# Nanobody substitutions against a Sphingomonas phage-related protein

The surface covered by the nanobody comprised several strands of a Sphingomonas phage-related protein, including an exposed strand edge, and the neighbouring N-terminal loop.

Target sequence: MAQFPTQPVLSRGESPSLFDRVLEDNTVKSDTEGGYEFRRPRFTRARRITFTTGFIALPHADYQTIMAFEAAHTRSLPFTYFDYLHGTFHQVRFDEVKTKYVGVGRNRMWDITIKMTEV

Starting nanobody: QVQLVESGGGLVQAGGSLRLSCAVSGRIDSDDYFGWFRQAPGKEREFVATINWGDGLTLYADSVKGRFTISRDTAKNMVFLQMNSLKIEDTALYYCAVYELDEDDPSYSRYEPAYWGQGTQVTVSS

Predicted starting complex, target first:
């Protein structure tokens, strides 16, 4: 399984200011006769994490590396992502990749925001 | 089952260098990651570096990039951490650890280290 691109493959790493984790809500709203609602967990395993991460002012060559990796996983193929803060590996798939050109003159650079969810 | 035994810790002055070793015994898969964590007194254990056994892909914490280098010797079943330009804040108990990734089990999407060594103390003095 491919690893999400990092240094030294990229010239710089993910921006910590863009990093975020959200645990899924495992509570399932259920109906009862008479309209009463209960909340109870729905799991097949531990609560899934959705990661947000990204890059600020990423050089164009590194942008091309990220976009090639995304293209290789566009059919929801899993890849491995490493959470540096917790020291954990995660099998994830892309939810969303947003790109914004931020280059000036001959400095071709990109901001990238990525969301990915554990499989 | 994997066993990990660290060595090479000690006292070193700031700006100095130290090399940690981790002897690995037991079953090793080429997909496994071996790594180093550290824990200073009163702080949470933190990731330092990891290396894929098969292809040698490395991952580093931001705090050690450019100063530390992880490597492995697959013939001798050894993992190393070369620590250069040591700082007082690098003082910690350093642990060798192994991640065992299982791509075939869809129930597992999150991996913490499966096995840990006993740790080796690194103390950086001014």
């Amino acid at each position: 399984m491919a690893q999400f691109p990092t240094q030294p493959v990229l010239s710089r790493g993910e921006s910590p200011s863009l990093f975020d984790r959200v645990l899924e809500d495992n509570t399932v709203k259920s109906d009862t006769e008479g309209g009463y609602e209960f909340r109870r967990p729905r799991f097949t395993r531990a609560r899934r994490i959705t990661f947000t991460t990204g890059f600020i002012a990423l050089p164009h060559a590194d942008y091309q590396t990220i976009m090639a990796f995304e293209a290789a996983h566009t059919r929801s193929l899993p890849f491995t992502y490493f959470d540096y803060l917790h020291g954990t590996f995660h099998q994830v798939r892309f939810d969303e990749v947003k790109t914004k050109y931020v280059g000036v003159g001959r400095n071709r650079m990109w901001d990238i925001t990525i969301k990915m969810t554990e499989v | 089952q994997v066993q990990l035994v660290e060595s090479g810790g000690g006292l070193v002055q700031a700006g100095g260098s130290l090399r940690l070793s981790c002897a690995v015994s037991g079953r090793i898969d080429s997909d496994d990651y071996f790594g180093w964590f550290r824990q200073a007194p009163g702080k949470e254990r933190e990731f330092v570096a990891t290396i894929n056994w098969g292809d040698g892909l490395t991952l580093y914490a931001d705090s050690v990039k450019g100063r530390f280098t992880i490597s492995r010797d697959t013939a001798k079943n050894m993992v190393f951490l070369q620590m250069n330009s040591l700082k007082i804040e690098d003082t910690a108990l350093y642990y060798c650890a192994v991640y065992e990734l299982d791509e075939d089990d869809p129930s597992y999407s999150r991996y913490e280290p499966a096995y840990w060594g006993q740790g080796t103390q690194v103390t950086v003095s001014s």

All structures were modelled, so every effect on binding is a prediction rather than a measurement. Numbering is sequential along each chain and follows no antibody scheme.

Initially, the binder's CDR3 paired backbone to backbone with target Phe89 and Gln91, while its framework covered target Phe82, Tyr84 and Gly87. CDR1 also met target Phe89, and CDR2 reached the N-terminal loop. Each round began from the best design so far, termed the parent.

## CDR2 and the N-terminal loop

In round 1, introducing Thr58Tyr + Ser107Asp raised predicted affinity, and the variant became the parent. Binder Thr58 had only grazed target Thr6 and Gln7, whereas Tyr58 lay against Gln7 and Pro8 and formed a backbone hydrogen bond with Gln7. Binder Asp107 made marginal contact, and several contacts shifted elsewhere. A ring resting on proline is a plausible benefit, although neither substitution was tested alone.

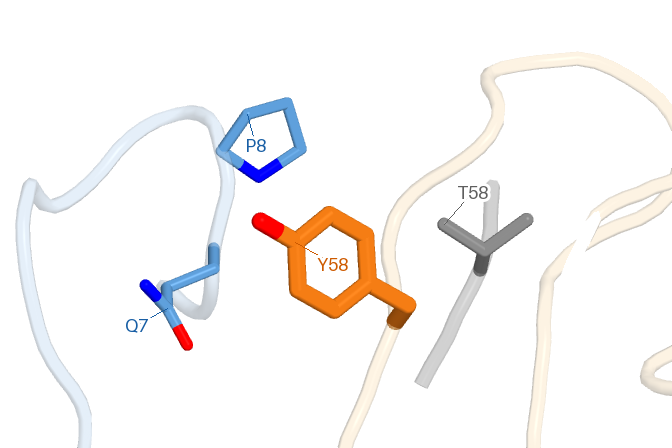
Thr58Tyr, with the old side chain in gray, the new one in orange, and target Gln7 and Pro8 in blue. Only one of the repeated predictions is pictured each time, with dashes for its possible hydrogen bonds; some don't hold up in repeat predictions, and the text doesn't count them.

In round 2, the computed effect of Tyr58Leu + Asp107Gln was strongly negative for binding, and the parent was kept. Binder Leu58 exchanged the tyrosine's contacts with target Gln7 and Pro8 for a backbone hydrogen bond to Thr6, while Gln107 in the binder found no lasting partner. Neighbouring contacts with target Val9 and Phe82 also disappeared, suggesting that CDR2 had shifted.

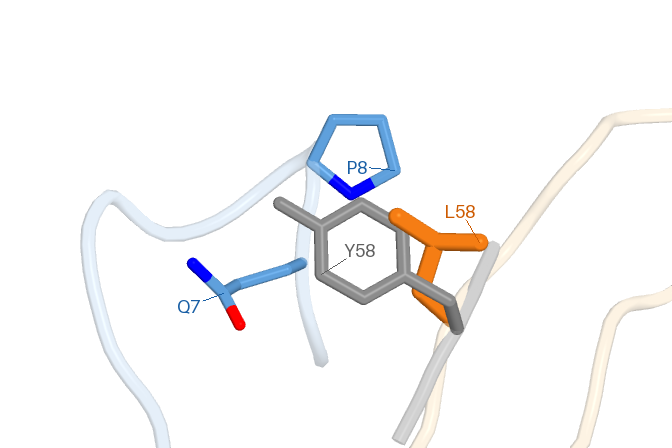
Tyr58Leu beside target Gln7 and Pro8.

## CDR3 and the strand edge

For round 3, our model estimated that Gly56Phe + Tyr111Asn diminished binding, so the pair was dropped. Binder Asn111 retained the backbone pairing with target Phe89 but lost the tyrosine's packing there and its hydrogen bond to Gln91. Binder Phe56, like the glycine, only skimmed target Gln7 and Pro8, apparently offering little compensation.

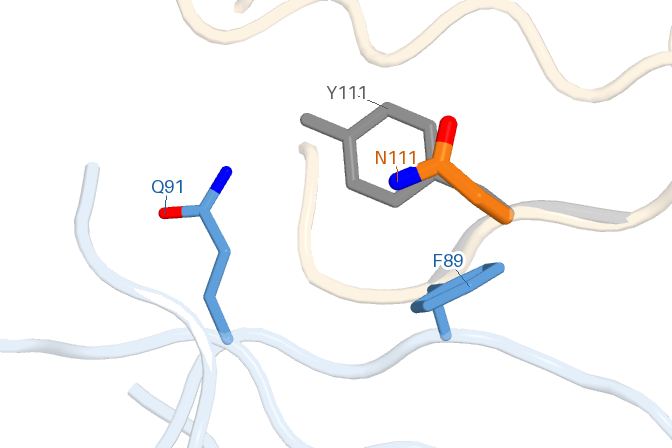
Tyr111Asn beside target Phe89 and Gln91.

Introducing Tyr99Val + Glu103Trp in round 4 sharply lowered predicted affinity, and the parent stood. Binder Tyr99 had contacted target Phe82, Gly87 and Phe89 and hydrogen-bonded to the Gly87 backbone, while binder Glu103 had bonded to the backbone of target Met1. The variant could not be placed reliably. Valine lacks tyrosine's reach and hydroxyl, but the bulky tryptophan may also have interfered.

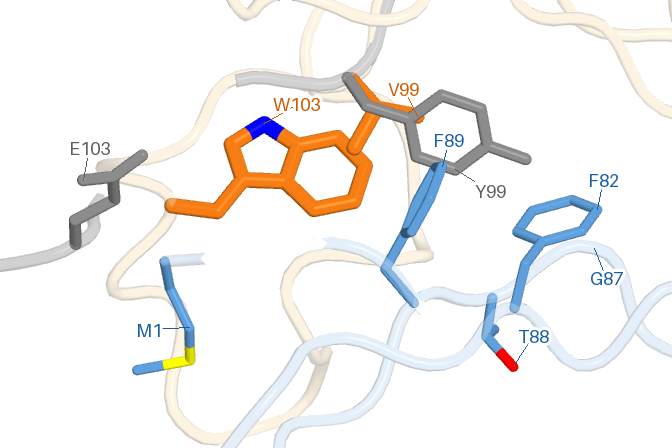
Tyr99Val + Glu103Trp laid onto the parent's pose, near target Met1, Phe82, Gly87 and Phe89.

Computed against the parent, Asp107Asn + Tyr111Trp in round 5 was about flat for binding and was not adopted. Binder Trp111 kept the backbone pairing and packed against target Phe89, His90 and Gln91, without the hydrogen bond to Gln91. Binder Asn107 made no persistent contact. Another aromatic ring thus appeared able to replace the tyrosine.

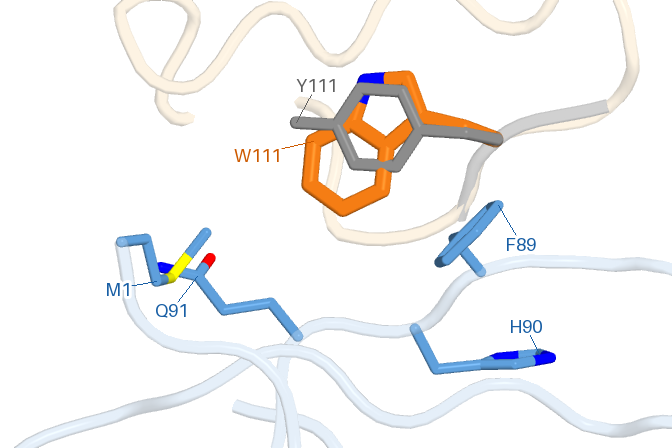
Tyr111Trp among target Met1, Phe89, His90 and Gln91.

## The aromatic patch and adjoining loop

In round 6, the model estimated that Tyr33Trp + Leu59Thr boosted binding, and both were carried forward. Binder Trp33 preserved the contact with target Phe89 and also reached Gln3. Binder Thr59 stayed against target Phe82 and traded Thr6 for Tyr84. The larger ring may have bridged strand and loop, or the shorter residue may have fitted the aromatic patch better.

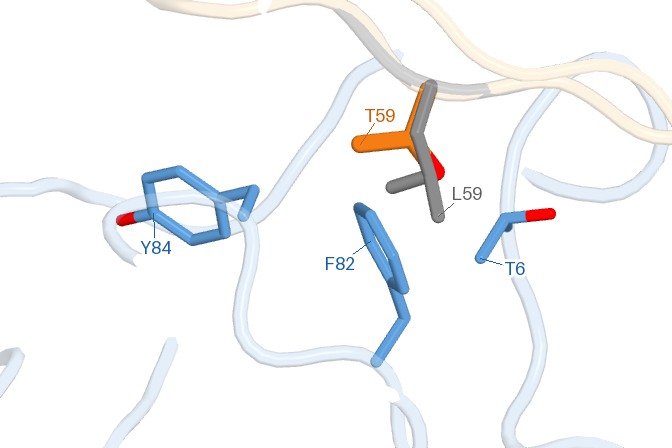
Leu59Thr beside target Thr6, Phe82 and Tyr84.

Adding Leu57Phe + Leu101Phe in round 7 lowered expected affinity, and neither was retained. Binder Phe57 kept the leucine's contact with target Val9 but met Pro8 instead of Gln3. Binder Phe101 contacted target Phe89 just as leucine had, and binder Glu103 no longer packed against target Met1. The added bulk seemed to rearrange contacts without extending the interface.

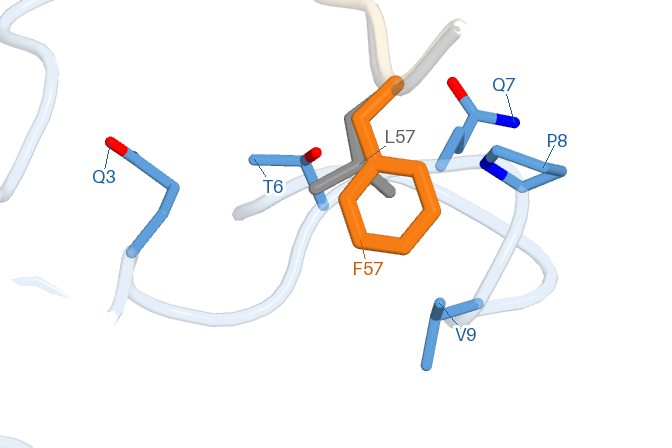
Leu57Phe alongside target Gln3, Pro8 and Val9.

In round 8, the computed outcome of Tyr58Asn + Thr59Arg was strongly negative for binding, leaving the parent in place. Binder Asn58 lost the tyrosine's hold on target Gln7 and Pro8. Binder Arg59 hydrogen-bonded to target Gln3 and lay against Thr6 and Phe82, but left Tyr84. Binder Leu57 and Tyr99 also lost contact with target Val9 and Phe82, respectively. Either removing the ring or inserting a long, charged side chain could have unsettled this region.

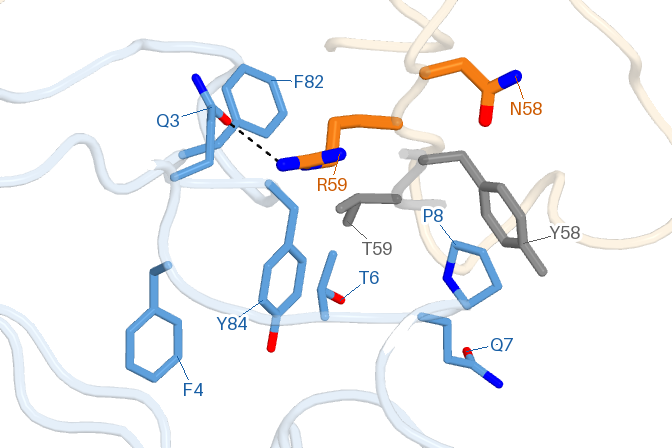
Tyr58Asn + Thr59Arg near target Gln3, Thr6, Gln7, Pro8, Phe82 and Tyr84.

Our model estimated that Thr50Ser + Tyr99His, in round 9, greatly diminished binding, and the pair was discarded. Both original residues had touched target Phe82, and no dependable arrangement emerged for the variant. Histidine, although aromatic, may be too short to reproduce the tyrosine's bond to target Gly87, and serine lacks threonine's methyl group for packing.

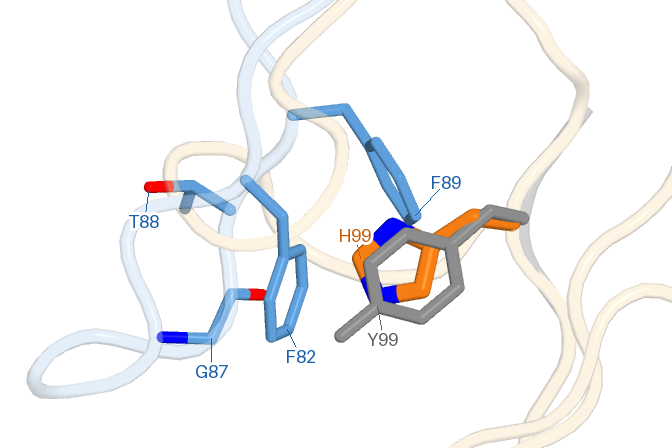
Tyr99His laid onto the parent's pose, near target Phe82, Gly87, Thr88 and Phe89.

Introducing Leu57Asn + Thr59Val in round 10 raised predicted affinity and gave a new parent. Binder Asn57 gave up the leucine's packing with target Gln3 and Val9 and merely brushed the loop. Binder Val59 kept target Phe82 and contacted Thr6 in place of Tyr84. A nonpolar residue of threonine's shape may suit that site, but the contacts did not clearly explain the gain.

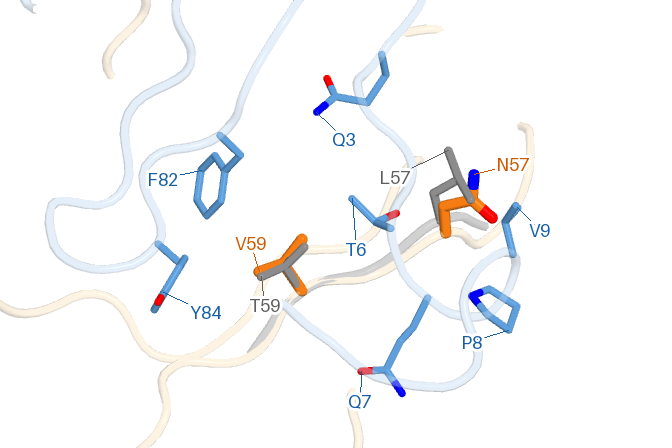
Leu57Asn + Thr59Val near target Gln3, Thr6, Val9, Phe82 and Tyr84.

## Aromatic binder residues across strand and loop

In round 11, Tyr108His + Tyr111Phe was computed to be roughly neutral for binding, and the parent was kept. Binder His108 lost a backbone hydrogen bond to target Gln91. Binder Phe111 also lacked the tyrosine's bond to Gln91, but preserved its packing and its backbone pairing with target Phe89. The lost hydrogen bonds therefore appeared dispensable.

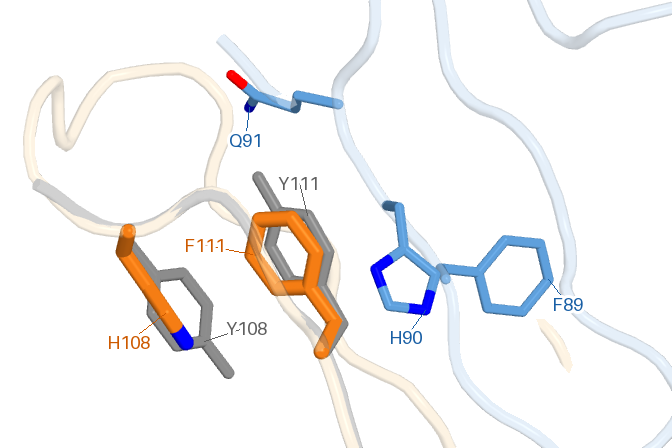
Tyr108His + Tyr111Phe beside target Phe89, His90 and Gln91.

For round 12, the model estimated that Tyr58Thr + Tyr108Arg greatly weakened binding, so neither was adopted. Binder Thr58 kept the backbone bond with target Gln7 but lost the packing against Gln7 and Pro8, while binder Arg108 scarcely reached target Gln91. Because a similar loss at position 108 had been tolerated in round 11, the missing ring at 58 was the likelier cause, though the new charge may have contributed.

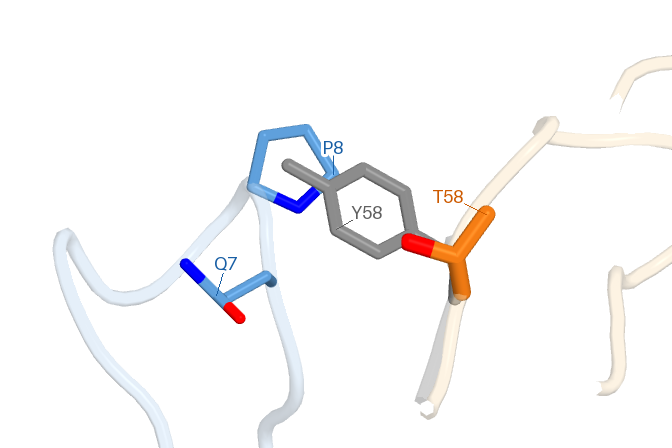
Tyr58Thr beside target Gln7 and Pro8.

Introducing Trp33Ile + Tyr99Val in round 13 lowered predicted affinity steeply, and the parent remained. The original rings had both contacted target Phe89 and between them reached Gln3, Phe82 and Gly87. The variant had no reliable placement, possibly because the smaller branched residues left this surface poorly covered.

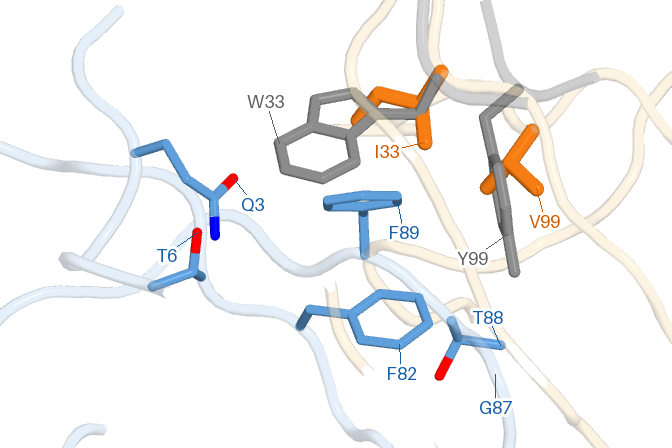
Trp33Ile + Tyr99Val laid onto the parent's pose, near target Gln3, Phe82, Gly87 and Phe89.

Computed against the parent, Tyr58Arg + Asp107Ser in round 14 was negative for binding and was set aside. Binder Arg58 held the backbone bond with target Gln7 without the tyrosine's packing against Gln7 and Pro8. Binder Ser107 lost only a glancing contact with target Arg45. This again suggested that backbone pairing could not replace the ring.

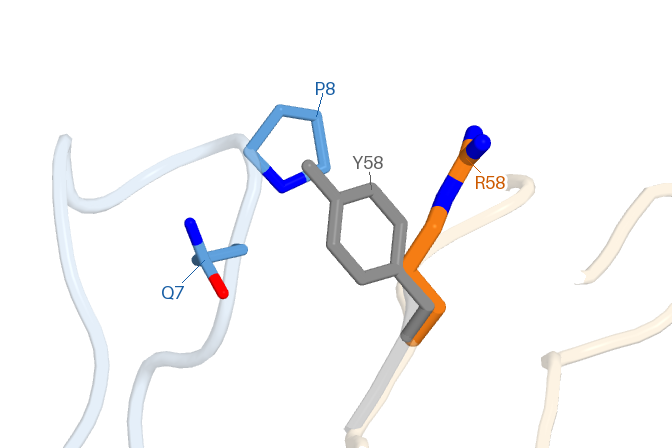
Tyr58Arg beside target Gln7 and Pro8.

In round 15, our model estimated that Tyr99Glu + Tyr111Met severely diminished binding, and the parent was retained. Both tyrosines had rested against target Phe89, and the variant could not be positioned with confidence. Glutamate would bring a charge into the largely nonpolar site around target Phe82 and Phe89, a probable penalty on top of losing the rings.

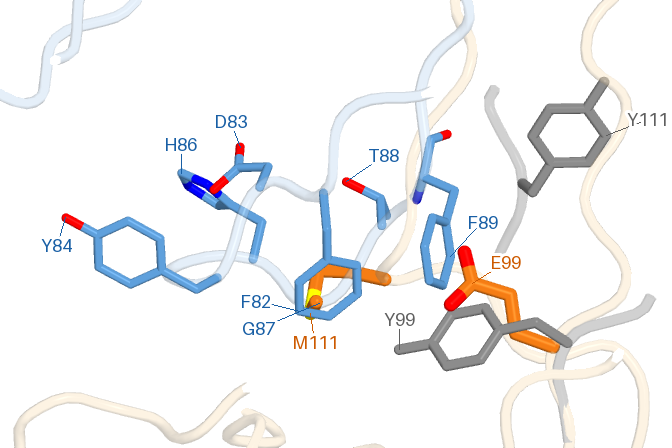
Tyr99Glu + Tyr111Met laid onto the parent's pose, near target Phe82, Tyr84, Gly87 and Phe89.

## The whole interface

The best design came from round 10. It carried Tyr33Trp + Leu57Asn + Thr58Tyr + Leu59Val + Ser107Asp relative to the start and was predicted to bind far better.

Final nanobody: QVQLVESGGGLVQAGGSLRLSCAVSGRIDSDDWFGWFRQAPGKEREFVATINWGDGNYVYADSVKGRFTISRDTAKNMVFLQMNSLKIEDTALYYCAVYELDEDDPDYSRYEPAYWGQGTQVTVSS

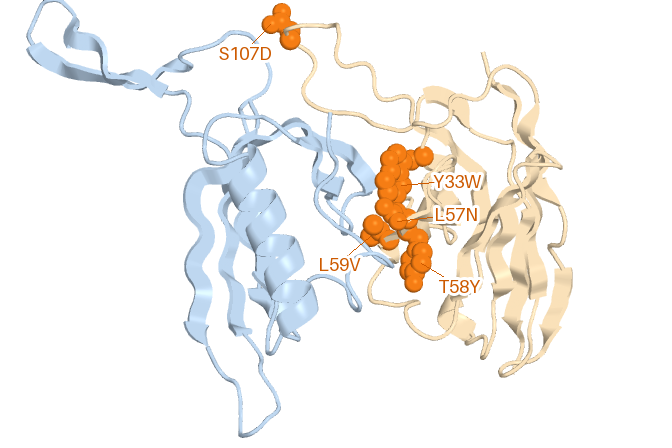
The final complex, with the target in pale blue, the binder in pale orange and side chains that differ from the start as orange spheres.

The predictions favored aromatic coverage of both the strands and the N-terminal loop, although paired substitutions left each position's role an inference. They favored binder Tyr99 against target Phe82, Gly87 and Phe89, and binder Tyr58 against target Gln7 and Pro8. Binder position 111 accepted tyrosine, phenylalanine or tryptophan beside target Phe89. Tryptophan at binder position 33 and a compact branched residue at 59, particularly valine, accompanied gains, while 57 could be polar.

Binder Phe47 on the aromatic patch, Ser109 on the strand edge and Arg110, salt-bridged to target Glu118, persisted in the interface but were never varied. The predictions disfavored every variant that replaced binder Tyr58 or Tyr99 or removed the ring at 111, as well as phenylalanines placed together at 57 and 101.